# Minibinder substitutions against a bacterial core-binding domain

## Sequences and site

The target, a bacterial core-binding (CB) domain-containing protein: MQKKPLEELLQDLEQELLRLGYTEGSMKFYRNRWKKIIQFAEGRDEIFYSEQLGIDYVEHHYQILEKDFDKTLSQKDTQELRIIRMIGDFQLHHTVLRRYYKHRKLLTDSYYIGVIKDFKRYCEHKDYSKVTVNHYVKQSERFMDYLVSQGIRVLRQK

The starting 83-residue minibinder: MDEAFIELLEDFLKYMEPMAREYDDDDDDDDEDYFRQNFDAVAAFIDFIAEKQGASADTRKYMKDSLEELYPEIIKKYKKRRK

Structure prediction before any mutation:
Amino acid sequence: MQKKPLEELLQDLEQELLRLGYTEGSMKFYRNRWKKIIQFAEGRDEIFYSEQLGIDYVEHHYQILEKDFDKTLSQKDTQELRIIRMIGDFQLHHTVLRRYYKHRKLLTDSYYIGVIKDFKRYCEHKDYSKVTVNHYVKQSERFMDYLVSQGIRVLRQK
Amino acid sequence: MDEAFIELLEDFLKYMEPMAREYDDDDDDDDEDYFRQNFDAVAAFIDFIAEKQGASADTRKYMKDSLEELYPEIIKKYKKRRK
Repeated sequence: MQKKPLEELLQDLEQELLRLGYTEGSMKFYRNRWKKIIQFAEGRDEIFYSEQLGIDYVEHHYQILEKDFDKTLSQKDTQELRIIRMIGDFQLHHTVLRRYYKHRKLLTDSYYIGVIKDFKRYCEHKDYSKVTVNHYVKQSERFMDYLVSQGIRVLRQK
Repeated sequence: MDEAFIELLEDFLKYMEPMAREYDDDDDDDDEDYFRQNFDAVAAFIDFIAEKQGASADTRKYMKDSLEELYPEIIKKYKKRRK
């Protein structure tokens, strides 16, 4: 029963997320949190990841267990829980589980990037709030990514 | 026009069904509100596509009304597929 040190485990996880096409913004977010987890583990003289280490980390920084009991977890708290769950699942299964794939990279085709940019202007013309515009643009990027993945060429001329 | 619209609706339905499964583990709270917000976002995008392709105001209204009629059936499929 061999385990990798936490730092080595997270290096392997980083390479797998990069292989899966996670954006640089997402990777910056994960690297920031992994650094905090490493520092927390060092403060306890722990070199291996465990489920208990992850639970203790989120309780120390975010009071997750108390909030979960009271049903007051925010969406950001849920994000922090996903981070430690991803590490534990990766340690156990040696892969990033499909439940974590929802933050995949955006479209890279310049034509579809332009379509989304035009849609943003369409939304701004409709007097939607800035929050609504941002949400609509983000969800439409996901829909376009889906269509492109299925080989569907929306708005392209033949 | 009817064929292109039908195809876009079918693609939208295919998109919505897996989306529920992807969010089910962590987003049980507000699932219905989340689906409604995403439905609204994509419906607005579909109207933008129709406008860019030169569809009339009457055609765009018909498309919007058709999407709203589909919403209860989409929600029914989501609840039925939840495991």

The site was largely helical. Target Val115, Phe119, Phe143, Met144 and Leu155 formed a hydrophobic surface, bordered by Tyr122, Tyr136 and Tyr146 and by charged residues including Arg98, Arg99, Asp118 and Arg142. Binder helix 1 lay against target Phe143 and Tyr146, while helix 2 ran from target His135 to Leu155.

Every structure and binding outcome here was computed, with no experimental measurement. Each variant carried substitutions in the binder and was compared with the reference, the best design up to that point, initially the starting sequence.

## The helices facing target Tyr136 and Phe143

The first variant changed tyrosine 34 to isoleucine, aspartate 40 to valine and alanine 41 to threonine, all in helix 2, and predicted binding was greatly reduced. Position 34 lost its light contact with target Gln139 and Arg142, and Val40 only grazed target Tyr136. Thr41 added contact with target His135, but the binder shifted and lost hydrogen bonds to target His135 and Tyr122. A branched side chain may have crowded position 41, although its effect was not isolated.

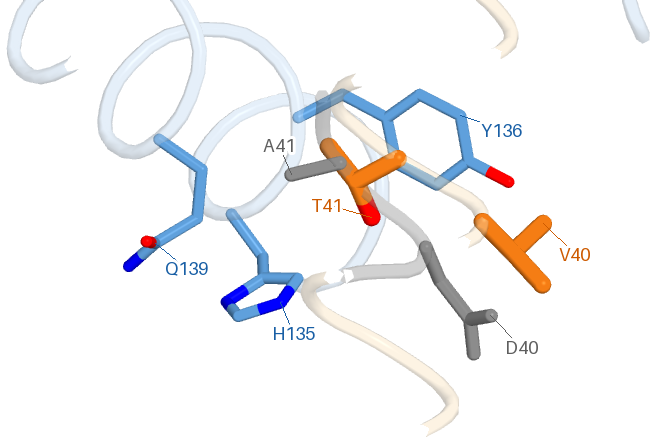
Alanine 41 to threonine and aspartate 40 to valine near target His135, Tyr136 and Gln139, with old side chains gray, new ones orange and target residues blue. Throughout, dashed lines are the polar contacts of just the one model drawn; some don't hold up in repeat predictions, and the text doesn't count them.

Changing glutamine 37 to aspartate and alanine 44 to valine, both in helix 2, left predicted binding unchanged. Asp37 kept the hydrogen bond to target His135, which used the binder backbone and so needed no particular side chain. Val44 lay against target Phe119 and Tyr136, as alanine had. The binder moved and Glu22 gained a salt bridge to target Arg99, without net benefit.

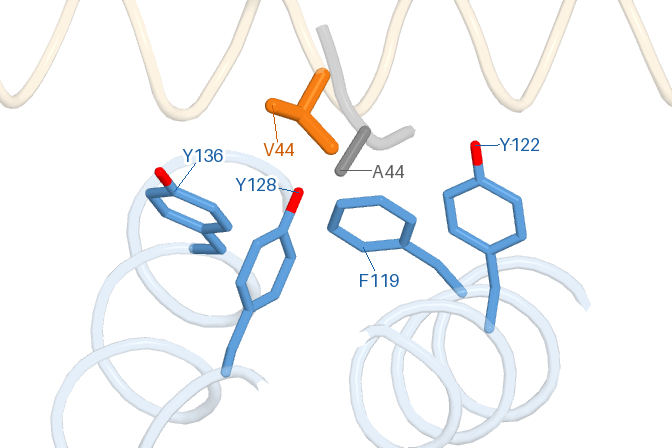
Alanine 44 to valine beside target Phe119, Tyr122, Tyr128 and Tyr136.

Tyrosine 15 to glutamate in helix 1, with phenylalanine 48 to leucine in helix 2, was predicted to be severely damaging. Tyr15 had covered target Arg142, Phe143 and Tyr146, whereas glutamate reached only Tyr146 in the shifted complex. Leu48 still met target Asp118, Phe119 and Tyr122. Losing a broad aromatic face at either position could explain the result.

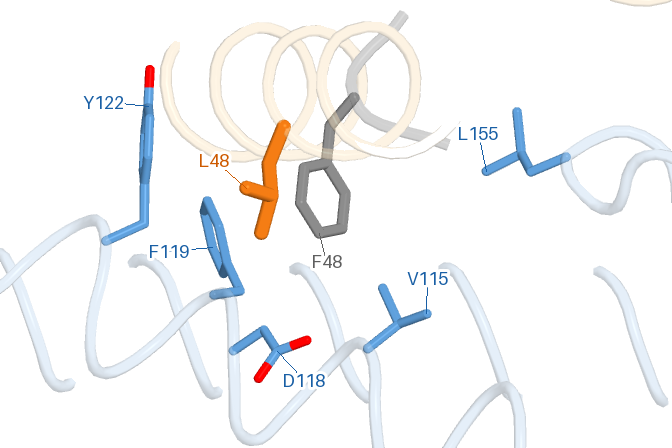
Phenylalanine 48 to leucine near target Asp118, Phe119 and Tyr122.

## The edges of the interface

Tyrosine 23 to glutamate, glutamine 37 to leucine and aspartate 40 to arginine were together predicted to be harmless. Position 23, in helix 1, had lacked a stable partner; as the binder shifted, glutamate hydrogen-bonded to target His103 and touched Lys138. Leu37 lost the backbone bond to target His135. Arg40 rested on target Tyr136 as aspartate had, suggesting that charge mattered little there.

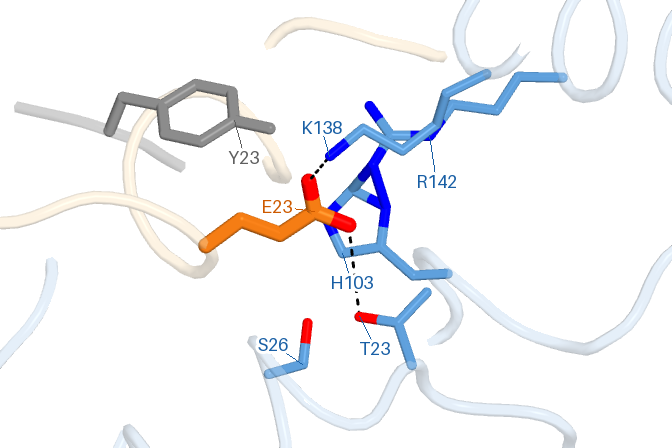
Tyrosine 23 to glutamate near target His103, Lys138 and Arg142, with the old binder overlaid on the new pose.

Predicted binding was also unchanged by tyrosine 15 to phenylalanine, tyrosine 23 to leucine and aspartate 25 to glutamate. Phe15 preserved the packing on target Arg142, Phe143 and Tyr146, so the hydroxyl appeared dispensable. Leu23 found no lasting partner, and Glu25, in the loop, gave up the salt bridge to target Arg99 at no evident cost.

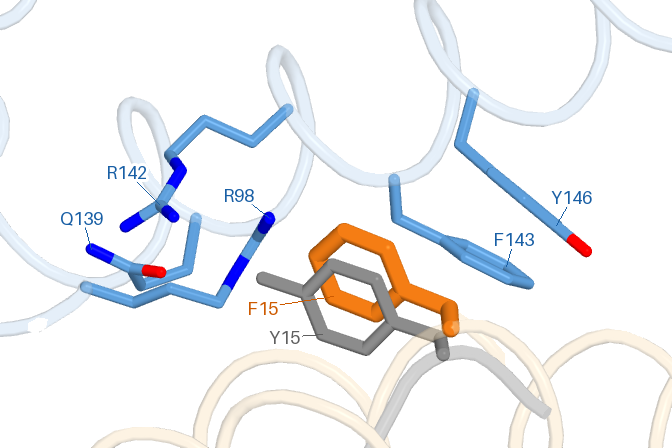
Tyrosine 15 to phenylalanine against target Arg142, Phe143 and Tyr146, with the old binder overlaid on the new pose.

A variant combining tyrosine 23 to histidine, aspartate 47 to tyrosine and arginine 60 to methionine was predicted to be tolerated. None of the new side chains held a contact, and the binder shifted. Helix 2 lost the hydrogen bond from Asp47 to target Tyr122, while helix 3 shed a positive charge near target Lys126. These effects may have been small or may have cancelled.

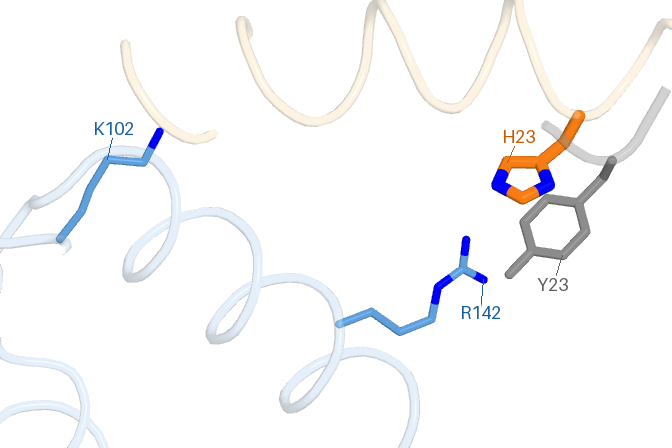
Tyrosine 23 to histidine, shown with target Lys102 and Arg142.

Glutamine 37 to tyrosine, aspartate 40 to threonine and isoleucine 49 to leucine, all in helix 2, left predicted binding unchanged. Tyr37 retained the backbone bond and packing at target His135. Thr40 only brushed target Tyr136, and Leu49 kept target Leu155 but lost Val154. As the binder shifted, its Val42 and Ile46 gained packing on target Gln139 and Phe143, respectively, perhaps compensating. The starting design remained the reference.

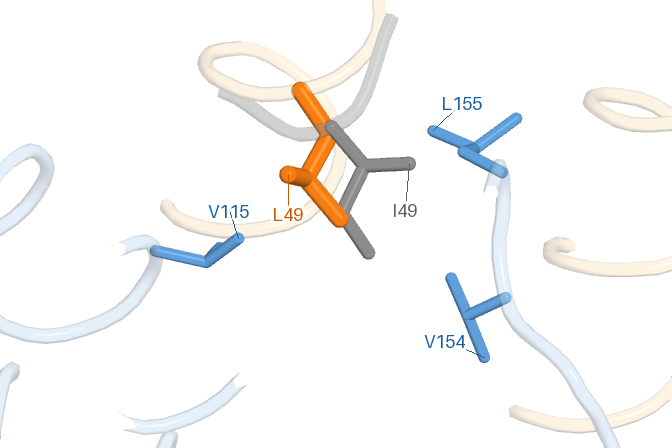
Isoleucine 49 to leucine near target Val115, Val154 and Leu155, with the old binder overlaid on the new pose.

## Helix 1 and the hydrophobic face of helix 2

With aspartate 11 to alanine, methionine 19 to glutamate and alanine 44 to valine, predicted binding was improved. In helix 1, Ala11 removed a carboxylate that had pressed against hydrophobic target Leu147 and Ile152, leaving only light contacts. Met19 had grazed target Gln139; Glu19 formed a backbone hydrogen bond to target Arg99 in the repositioned complex and brought negative charge toward a basic patch. Val44 kept the same partners and had given no gain in an earlier combination, which pointed to helix 1 without proving it. All three substitutions entered the new reference.

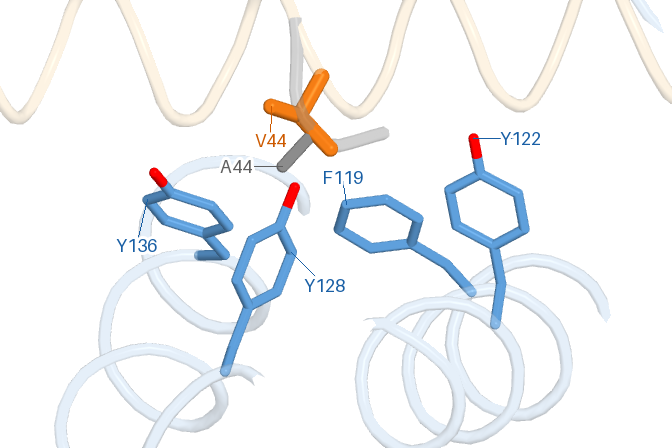
Alanine 44 to valine among target Phe119, Tyr122, Tyr128 and Tyr136.

Leucine 8 to glutamate in helix 1, with aspartate 25 to asparagine and aspartate 26 to asparagine in the loop, was predicted to be harmful. Leu8 had packed against target Phe143 and Val154, whereas Glu8 touched Ile152 instead. The binder shifted, and its Tyr15 left target Arg142 and Phe143. The loop aspartates had made little or no contact, so charge on the hydrophobic face was the likelier cause.

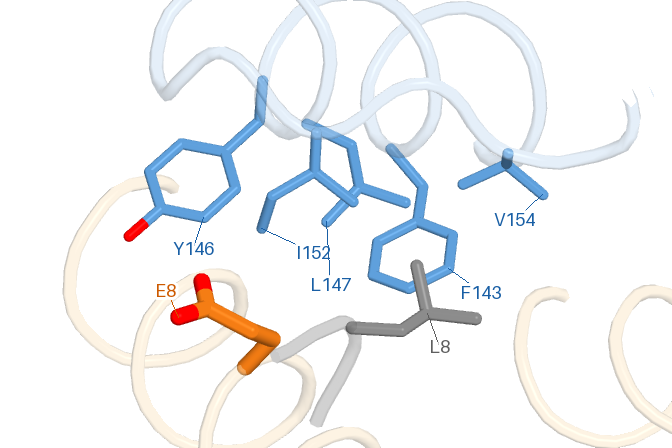
Leucine 8 to glutamate near target Phe143, Ile152 and Val154.

Proline 18 to alanine and isoleucine 49 to tryptophan were jointly predicted to be advantageous. Proline had made no stable contact, but Ala18 packed against target Tyr146 and restored a backbone amide hydrogen, which may have regularized helix 1. The larger Trp49 kept target Leu155 and reached Val115 in place of Val154. In the adjusted complex, binder Lys14 also met target Tyr146, and Glu19 formed a salt bridge to target Arg142. Both substitutions were carried into the reference, their contributions unresolved.

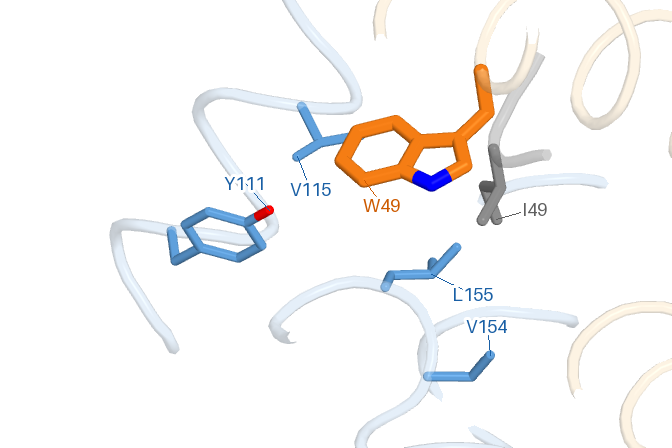
Isoleucine 49 to tryptophan beside target Tyr111, Val115, Val154 and Leu155.

After valine 42 to alanine, phenylalanine 45 to leucine and phenylalanine 48 to aspartate, predicted binding was sharply reduced. Ala42 no longer reached target Gln139 or Phe143. Leu45 kept target Phe119, Phe143 and Met144 but lost Val115, Ser140 and Leu155. Asp48 lost contact with target Asp118, plausibly through repulsion, and the salt bridge from binder Lys52 to that residue disappeared. Together, the smaller side chains probably left the center of the interface underfilled.

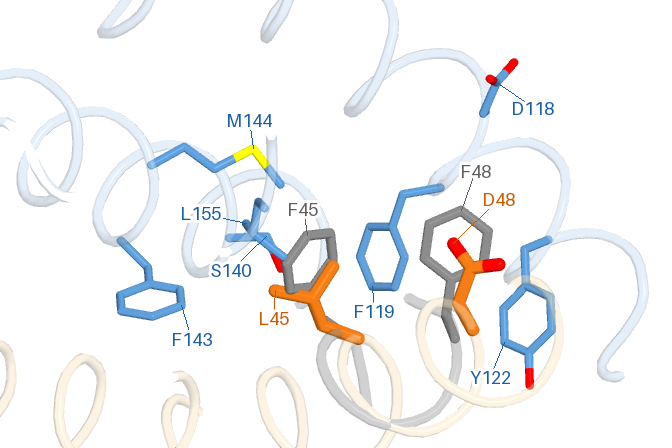
Phenylalanine 45 to leucine and phenylalanine 48 to aspartate near target Asp118, Phe119, Tyr122, Phe143 and Met144.

## The aromatic positions and their neighbors

Phenylalanine 5 to tyrosine and lysine 14 to glutamate, both in helix 1, were predicted to be harmless. Neither ring at position 5 held a target contact. Glu14 lay on target Tyr146 as lysine had, suggesting that the contact relied on the side chain's carbon atoms more than its charge.

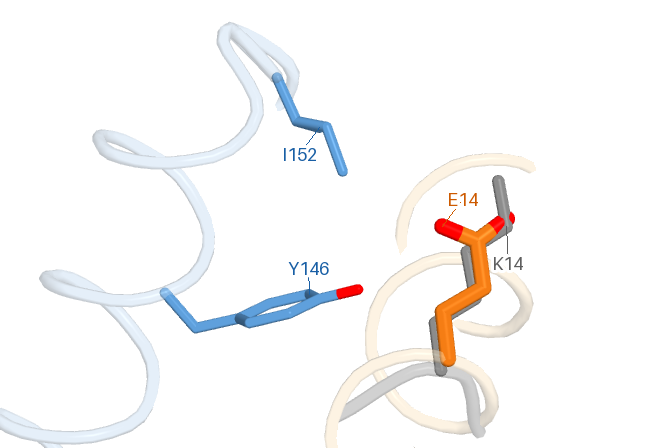
Lysine 14 to glutamate near target Tyr146 and Ile152.

Phenylalanine 12 to methionine with tyrosine 15 to phenylalanine left predicted binding unchanged. Flexible, nonpolar Met12 took over the helix 1 contact with target Phe143, and Phe15 again covered target Arg142, Phe143 and Tyr146.

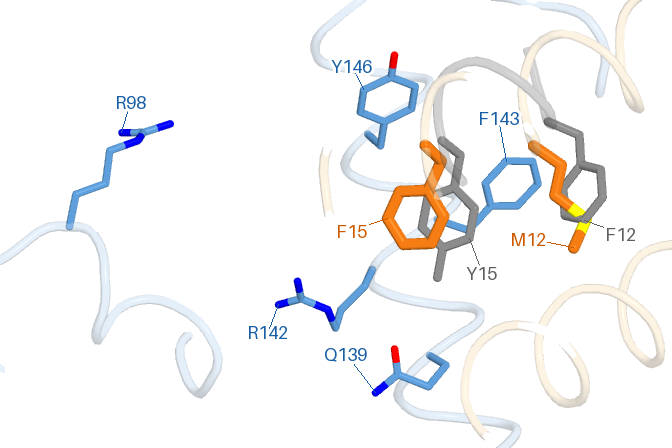
Tyrosine 15 to phenylalanine and phenylalanine 12 to methionine near target Arg142, Phe143 and Tyr146.

The combination of phenylalanine 12 to tyrosine, phenylalanine 48 to isoleucine and tryptophan 49 to valine was predicted to be highly damaging. Tyr12 stayed on target Phe143, but Ile48 lost target Asp118 and Val49 lost target Val115. The shorter, branched side chains probably covered this patch poorly, though a cost from the added hydroxyl at position 12 could not be excluded.

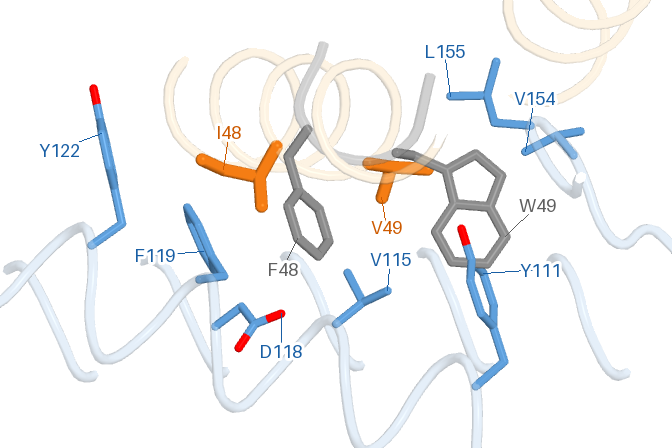
Phenylalanine 48 to isoleucine and tryptophan 49 to valine near target Val115, Asp118, Phe119, Tyr122 and Leu155.

Glutamine 37 to aspartate and tryptophan 49 to arginine were predicted to be tolerated. Asp37 preserved the backbone bond to target His135. Arg49 exchanged hydrophobic packing for hydrogen bonds to target Tyr111 and the backbone of target Leu155, while binder Lys52 lost its salt bridge. Position 49 thus appeared to accept a long polar side chain that found partners of its own.

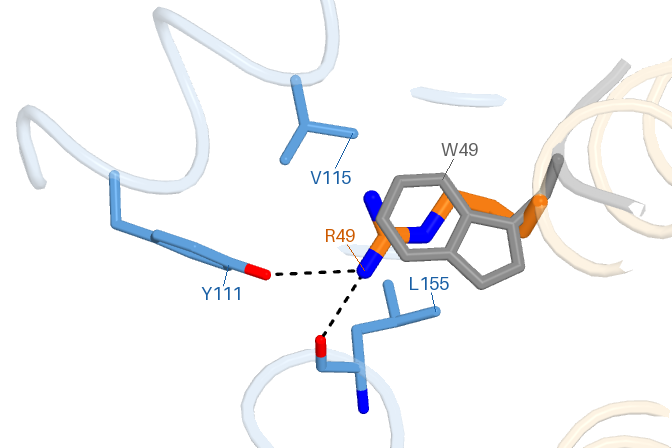
Tryptophan 49 to arginine beside target Tyr111, Val115 and Leu155.

Predicted binding was unchanged with phenylalanine 12 to valine and aspartate 27 to glutamine. Val12 still reached target Phe143, further evidence that this position needed no ring. Binder Leu8 lost contact with that residue as Ile46 gained it. Loop position 27 had no stable partner in either form.

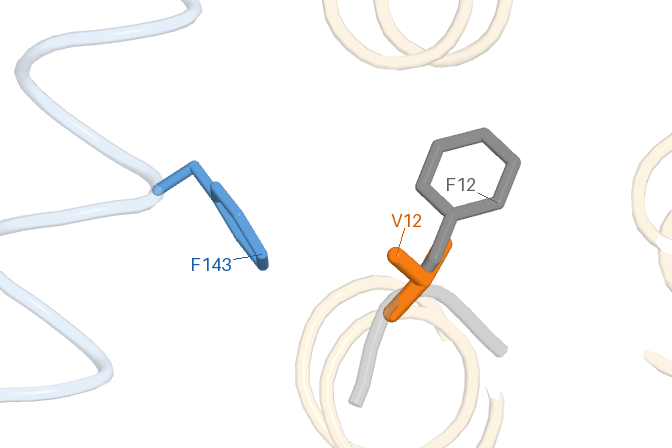
Phenylalanine 12 to valine against target Phe143.

Glutamate 7 to aspartate and alanine 18 to valine, both in helix 1, were predicted to be harmless. Asp7 kept a marginal contact with target Val154 and lost one with Gln157. Val18 replaced alanine against target Tyr146, which binder Lys14 no longer touched, so the extra bulk seemed to fit without adding anything.

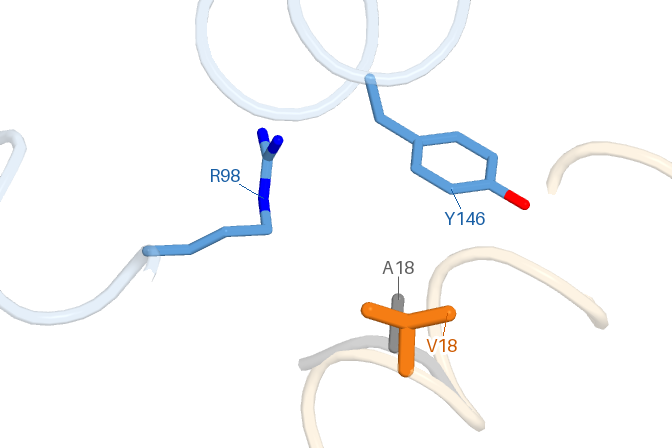
Alanine 18 to valine near target Arg98 and Tyr146.

Tyrosine 15 to lysine with phenylalanine 48 to leucine greatly reduced predicted binding. Lys15 retained the tyrosine's packing partners but placed positive charge beside target Arg142. Leu48 lost target Asp118, and the shifted binder lost the contacts of Ala18 with target Tyr146 and Trp49 with target Val115. Repulsion and the loss of either ring were all plausible causes.

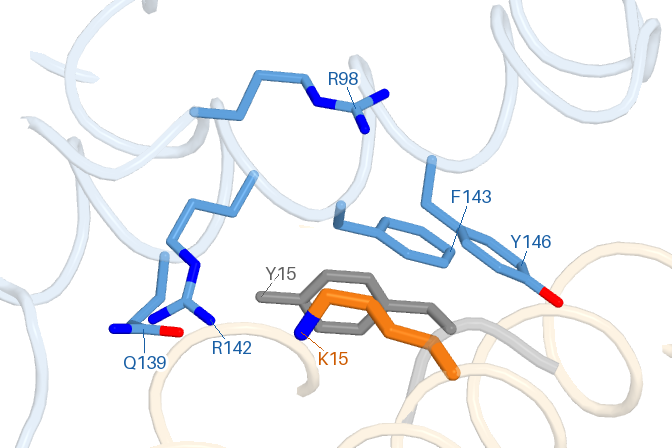
Tyrosine 15 to lysine near target Arg98, Arg142, Phe143 and Tyr146.

## The final complex

The best design overall: MDEAFIELLEAFLKYMEAEAREYDDDDDDDDEDYFRQNFDAVAVFIDFWAEKQGASADTRKYMKDSLEELYPEIIKKYKKRRK

It carried aspartate 11 to alanine, proline 18 to alanine, methionine 19 to glutamate, alanine 44 to valine and isoleucine 49 to tryptophan. Predicted binding was greatly improved over the start, and the interface was modelled with confidence.

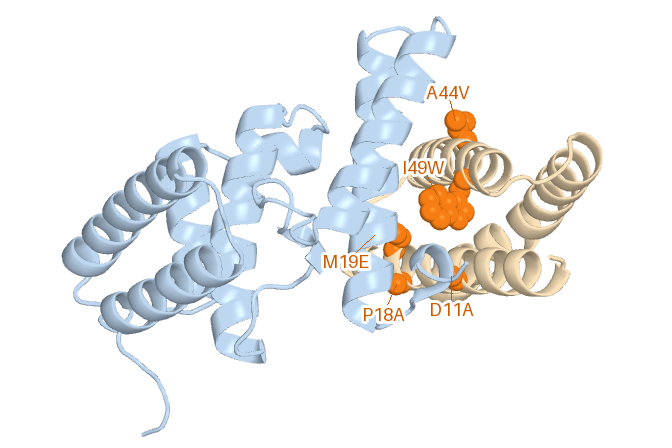
The final complex, with the target pale blue, the binder pale orange and side chains that differ from the start as orange spheres.

## What the target wants from a binder

The predictions favored an aromatic center: binder Phe45 in the hydrophobic surface around target Phe119, Phe143 and Met144, Phe48 against target Phe119 and Tyr122, and tyrosine or phenylalanine at position 15 across target Arg142, Phe143 and Tyr146. Every variant that replaced Phe48 had much weaker predicted binding, although each also carried other substitutions.

Around that center, the models favored nonpolar residues at binder positions 8, 12, 42 and 44, small side chains at 11 and 41, and alanine or valine at 18. Tryptophan or arginine suited position 49, and Glu19 complemented target Arg98 and Arg142. Binder positions 14, 23, 37 and 40 accepted varied chemistry.

The predictions argued against shrinking the central aromatics, placing charge at binder positions 8, 15 or 48, and combining the substitutions tried at 34, 40 and 41. Exchanging polar contacts at the rim generally made little difference to predicted binding.